# Reshaping a minibinder against a CheX-like domain

Our target was the chemotaxis phosphatase CheX-like domain-containing protein of Clostridium chromiireducens: MSHAKKNTKSCIIRTDVDINEFLLAVVRRTISVLDQVTKISVIQMDFEFLERDNTSLTGLTSIICIEDCRKLVVGFNYDNSLIKEIFRRYTKSMDIKEEETELYIKETASDLINITVGNVLSEFGKRDIAVKISIPLIIQETELLNNFSEINDRIVKIETEFGQMRVFCILSGNTFINKILDFK

We started from this 91-residue minibinder: MEAFERLVRFYYRYPGRFLDPSDSRRFFELMRDARRLQDLDDPDLLDRLFRFLEEMLRFFPEKGGISRRGFRRILEEFFSPDAFAEFRRRR

Backbone model:
């Protein structure tokens, strides 16, 4: 590939079709990671579209921001029962004190999204490190997500025996990303 | 600790390093130990952190490996003497 045609090399996600393909890749990798680290099996997957006025995400949410040609937020939202069981299995061999539990539940959620997104980016970008990725952020209140204006969300709901998780991608303008970064 | 936060951010800046989730679990253990020690001048902990980061960086050939001297210099840039003394007092 010619060096003079660099505008196509730096962009993994360019269109709405690319976002759907990226979301499905994230979901497939999520299922694989859950199996690898926790042996939790997925029972069912469903696509849902959130209506702005009728749906809010509850439970624990981890997000990661990706900057390529477009700014993208990838998020995992977990029922509390599910993230607690994931934490228990992920840290099974570790000595975790009770006062550290909340910290390591959040770190578990951060680690899973970082592992998943990192592997998906490798699949799409062939390890092109020009893509900027934020550290994972934890959101325990859904008010921040509900303040994301009028975004047409695509959500995949993943059902397990311990509860549900929801995987989503949001195309975001600079204001949305800046608000997330300002909260860290 | 600002130094711990910067080390965590250093770890998360390399997206391709997560080919095997067991490496992330190993990072969990190292950071748990580091938080509990409150004193990063423990040579055993620094050696384990350096070896882990070196292993992870081998999966990013474009970035090359980080030398033990280079890793130490990064730590020295992030840890001021006052921050180091404050960290040790909290043990």

The site combined helices and loops. The target's helices contributed aromatic Y90 and Y104, acidic E100, E107 and D111, and polar N114 and N119. Its loops supplied M94, D95, R127, I129 and the stretch from I133 to P136.

Every structure was computed, as was every judgment of stronger, weaker or unchanged binding; nothing was measured. Mutations were always in the binder, and each mutant was compared with the best design so far, the reference.

## The binder's helical framework

We began with Y12→Q + E29→R + R36→K, in helices 1 and 2. The starting design had no reliable placement on the target, so we could not say what its residues touched. This form was predicted to grip less tightly. It too lacked a trustworthy pose, leaving no contacts to explain the loss.

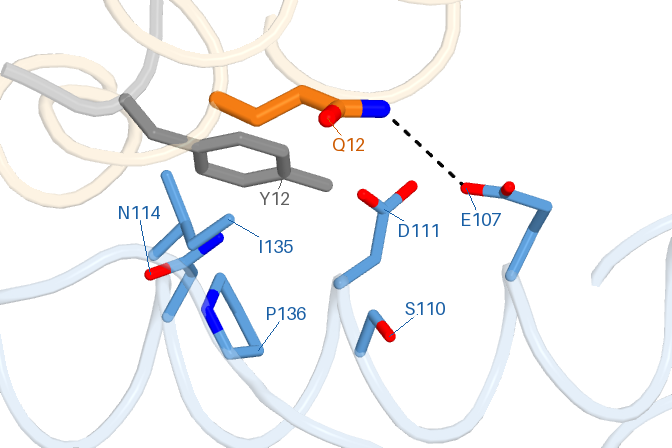
Y12→Q near target S110, D111 and N114, with the old side chain gray, the new one orange and target residues blue. Here and below, any dashes link polar atoms that lie close in one sampled model; the description keeps to bonds found in a majority of the models.

Next came R9→V + P15→T in helix 1, with F28→D in helix 2. The computed verdict was a loss, and the placement stayed uncertain. Replacing an aromatic ring with a small acid may have removed useful hydrophobic surface.

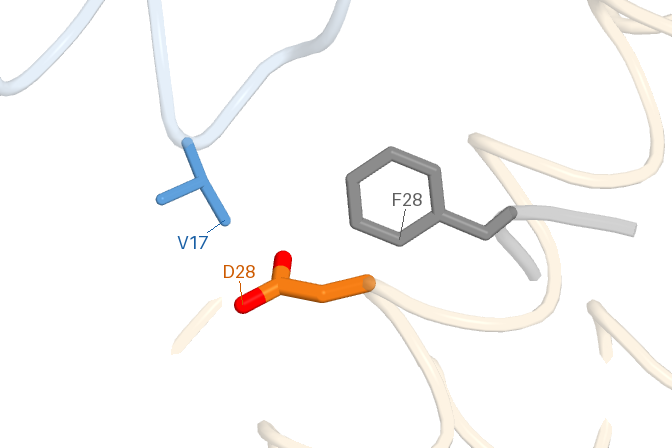
F28→D near target V17, with the old binder laid onto the new pose.

S24→E + R36→K put an acid in helix 2 and exchanged one basic side chain for another. The complex was predicted to be weaker than the reference, with no dependable geometry to tell us why.

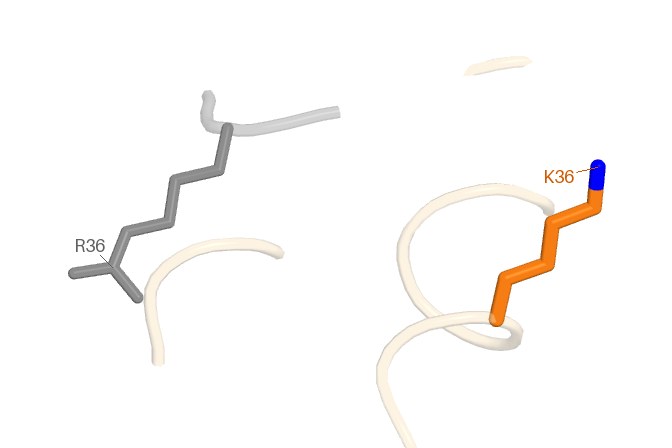
R36→K, with the old binder laid onto the new pose and no target residue close enough to draw.

F18→Y + F28→Y + E62→M added hydroxyls to rings in helices 1 and 2 and removed a charge from helix 3. Swapped into the reference, these mutations impaired modelled binding. The pose remained unresolved, so the hydroxyls had no identifiable partners.

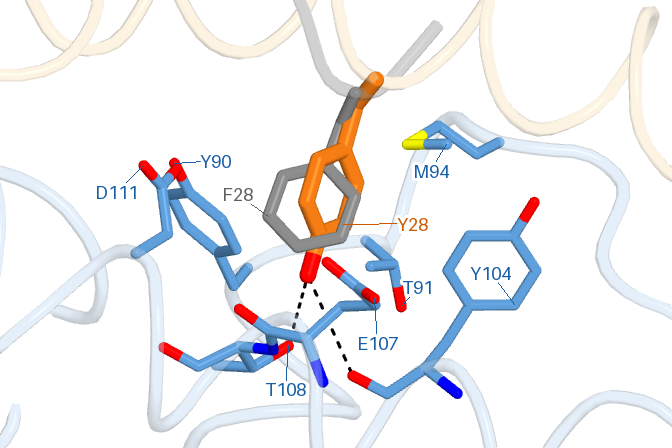
F28→Y among target Y90, T91, M94, Y104 and E107.

L19→W + E29→H + R35→W introduced one ring in the loop after helix 1 and two in helix 2. Carrying them, the binder was expected to bind worse than the reference. The extra aromatic surface brought no convincing pose.

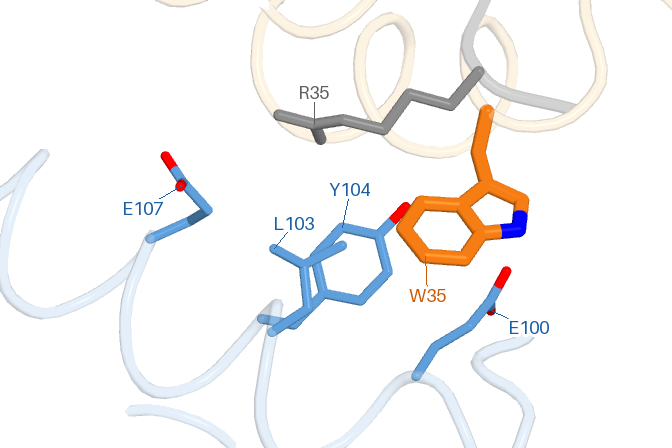
R35→W near target E100, L103, Y104 and E107.

## Helix 2 and its neighbours

S24→W + F28→M placed a bulky ring at a small polar position and a flexible chain at an aromatic one, a helical turn apart. This form had a looser predicted grip. With its placement unsettled, we could not tell which mutation mattered.

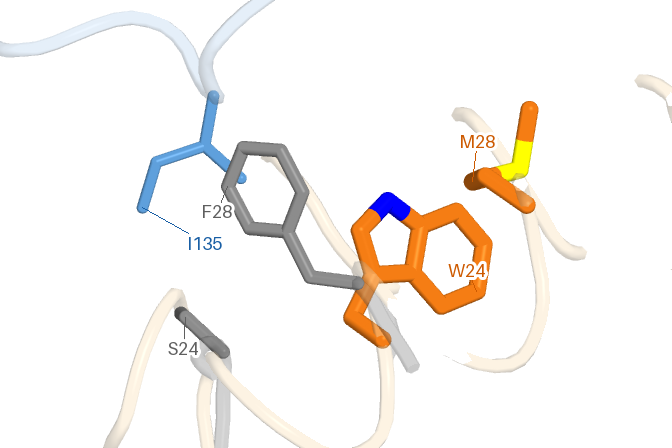
S24→W + F28→M near target I135, with the old binder laid onto the new pose.

Y12→F + F59→Y removed a hydroxyl in helix 1 and added one in helix 3. The calculation returned a loss, again without a firm pose. Phenylalanine cannot make tyrosine's side-chain hydrogen bonds, which was one possible cost.

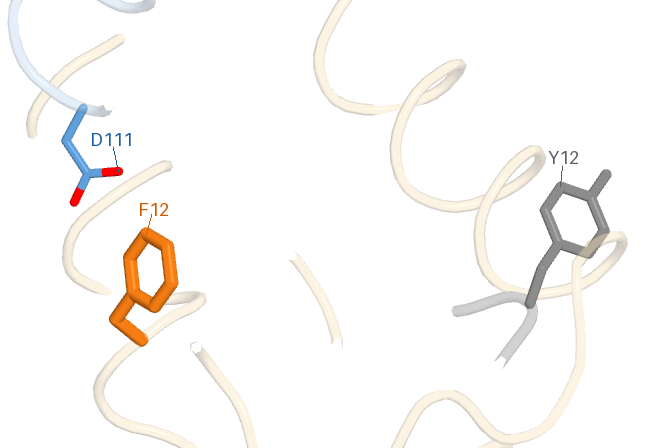
Y12→F near target D111, with the old binder laid onto the new pose.

F28→Y + R35→N + R36→Y stripped two positive charges from helix 2 and made its ring at 28 more polar. The modelled complex bound less tightly than the reference. Its geometry was doubtful, though losing arginines could plausibly hurt near acidic target residues.

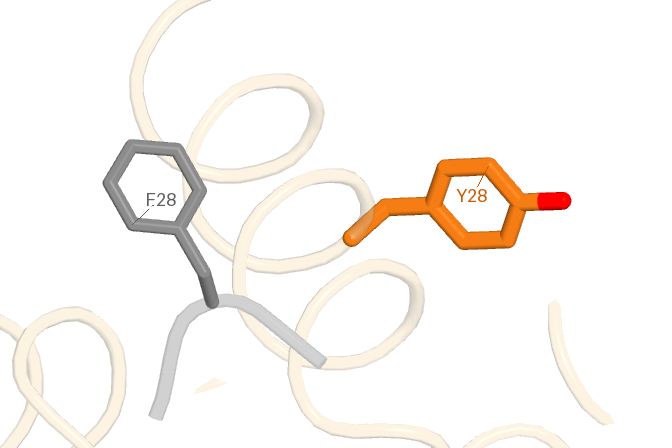
F28→Y, with the old binder laid onto the new pose and no target residue close enough to draw.

P15→V + L45→F replaced a proline in helix 1 and enlarged a hydrophobic residue in helix 3. The pair weakened predicted binding. No credible interface emerged, and the cause stayed unknown.

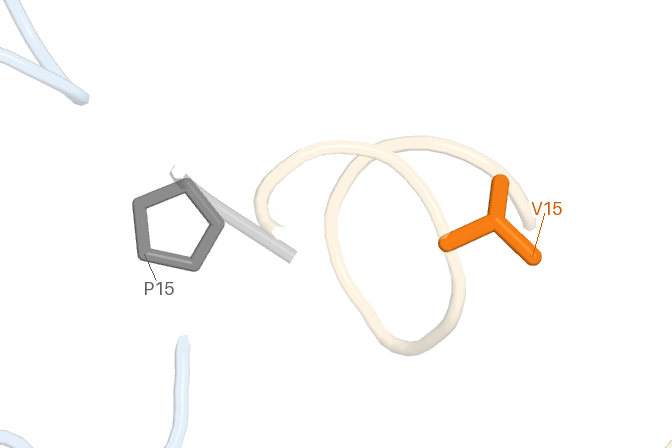
P15→V, with the old binder laid onto the new pose and no target residue close enough to draw.

R9→I + P21→E + R32→Y removed an arginine from each of the first two helices and put an acid early in helix 2. With these, the binder was computed to bind worse. It was less positively charged, but its uncertain pose could not link that to the result.

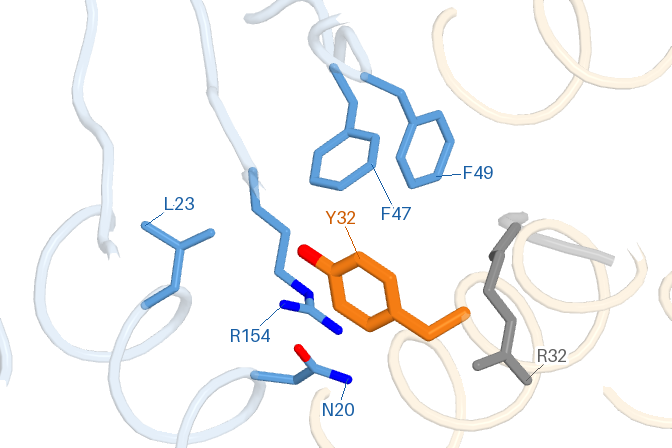
R32→Y near target N20, L23, F47, F49 and R154, with the old binder laid onto the new pose.

Y12→L + P15→I + R36→K gave helix 1 two aliphatic side chains and put lysine in helix 2. This form was predicted to hold the target less tightly and could not be placed reliably. Y12 had now been replaced in three losing mutants, but never alone.

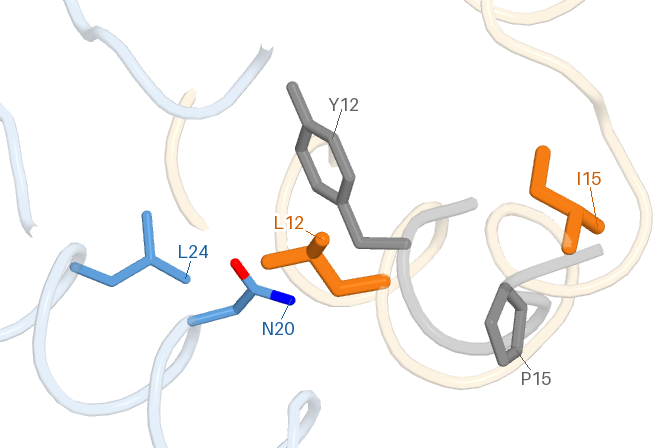
Y12→L + P15→I near target N20 and L24, with the old binder laid onto the new pose.

## The binder's charged and hydrophobic positions

R17→P + R69→E put proline in helix 1 and reversed a charge in helix 4. The computed verdict was roughly neutral, with the pose still undetermined. We kept the starting design as the reference.

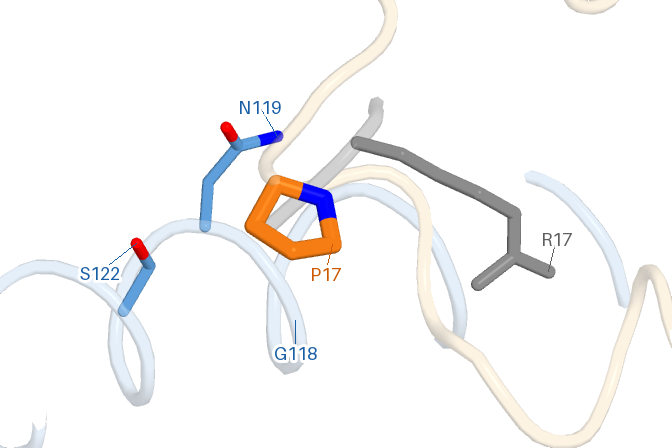
R17→P near target G118, N119 and S122, with the old binder laid onto the new pose.

M31→R + F79→L added a positive charge to helix 2 and shrank a hydrophobic loop residue. Neither original side chain had assignable contacts. The complex was predicted to bind far more tightly, and this mutant became the reference.

Now there was an interface to read. Binder R31 formed salt bridges with target E107 and D111, while L79 made no consistent contact with the target. Those acids lie a helical turn apart, and arginine's broad, charged tip can reach both, an attraction methionine cannot offer. That probably anchored helix 2, although F79→L came with it and may have helped indirectly.

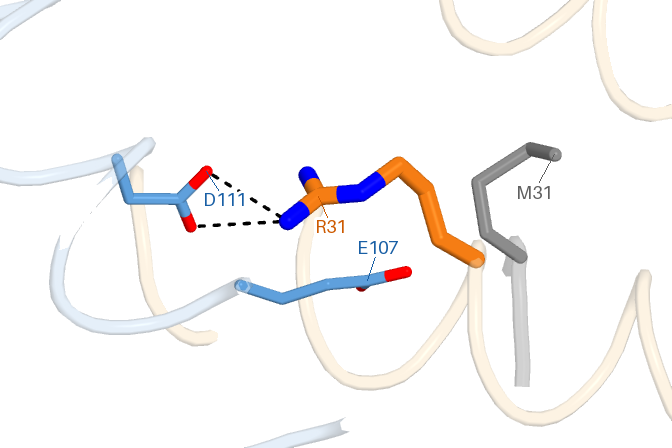
M31→R beside target E107 and D111.

R25→H + R36→K altered two arginines in helix 2. Binder R25 had rested against target Y90 and M94 and hydrogen-bonded to the Y90 backbone. Binder R36 had formed salt bridges with target D95 and E100 and a hydrogen bond to the D95 backbone, despite lying near the like charge of K97. Introduced into the reference, the pair impaired predicted binding, so we dropped it.

H25 preserved the earlier contacts and added a hydrogen bond from its own backbone to target Y90, but K36 made no lasting contact. Farther away, binder Y12 lost its packing on target S110 and its backbone hydrogen bond to N114, and binder R17 lost its packing on I133. Lysine has fewer hydrogen-bond donors than arginine and slightly less reach, so R36→K was the likelier culprit, though it was never tested alone.

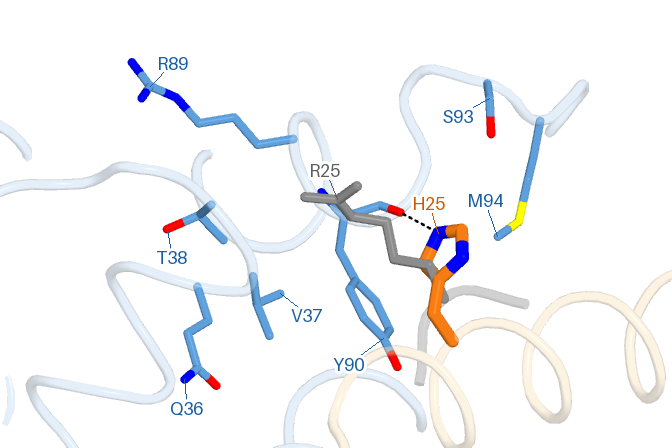
R25→H near target Q36, V37, Y90 and M94.

R17→P + R48→A + F50→L combined proline in helix 1 with two smaller side chains in helix 3. Binder R17 had lain against target G118 and I133 and hydrogen-bonded to N114 and the S134 backbone. Neither R48 nor F50 had steadily touched the target. Carrying these mutations, the binder was predicted to bind far better, and it became the reference.

P17 nestled against target N114 and I133 and made a backbone-to-backbone hydrogen bond with N119, while A48 and L50 still had no steady contacts. Binder R13 gained a hydrogen bond to the target's I133 backbone. Binder R9 lost one to the K184 backbone, and binder R35 stopped packing on target Y104.

A compact, rigid proline may have seated helix 1 better. Yet R17→P had brought no predicted gain alongside R69→E, so any benefit might depend on an already anchored binder, or the helix 3 mutations might have contributed through the fold.

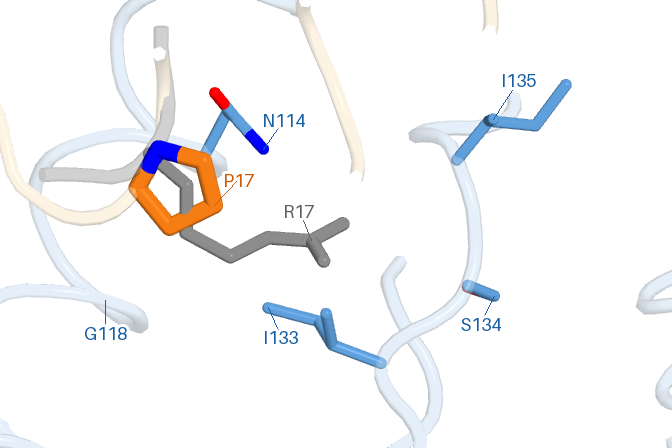
R17→P among target N114, G118, I133, S134 and I135.

## The whole interface

The best design carried R17→P + M31→R + R48→A + F50→L + F79→L. It had a confidently modelled interface and far better predicted binding than the start: MEAFERLVRFYYRYPGPFLDPSDSRRFFELRRDARRLQDLDDPDLLDALLRFLEEMLRFFPEKGGISRRGFRRILEEFLSPDAFAEFRRRR

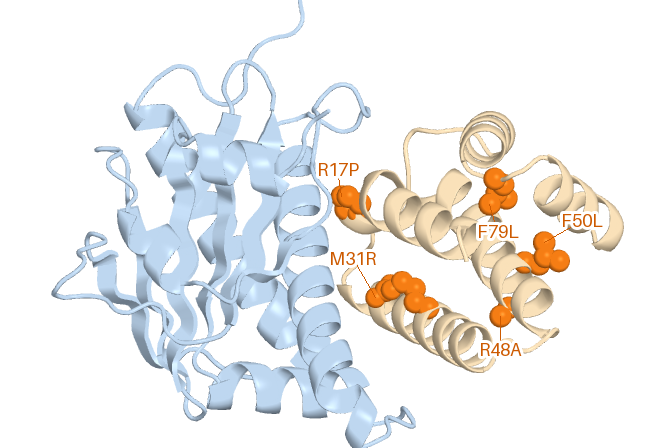
The final complex, with the target pale blue, the binder pale orange and side chains that differ from the start as orange spheres.

The predictions favored arginines along binder helix 2, facing the target's acids: R31 with E107 and D111, R35 with E107, and R36 with D95 and E100. On the same helix, binder F28 supplied a hydrophobic ring against target Y90, T91, M94 and Y104, and small, polar S24 hydrogen-bonded to Y90.

In helix 1, they favored tyrosine at 12, packing on target I135 and P136 and hydrogen-bonding to D111. Binder R13 engaged the target's I133 backbone, and compact P17 fitted against N114 and I133.

They argued against replacing Y12 or F28, putting acid or bulk at 24, or trading R36 even for lysine. Those cautions came from combined mutations, mostly without reliable poses, so they remained tentative. Overall, the models favored long positive side chains at the target's acidic patch, with rings fitted to the surfaces beside it.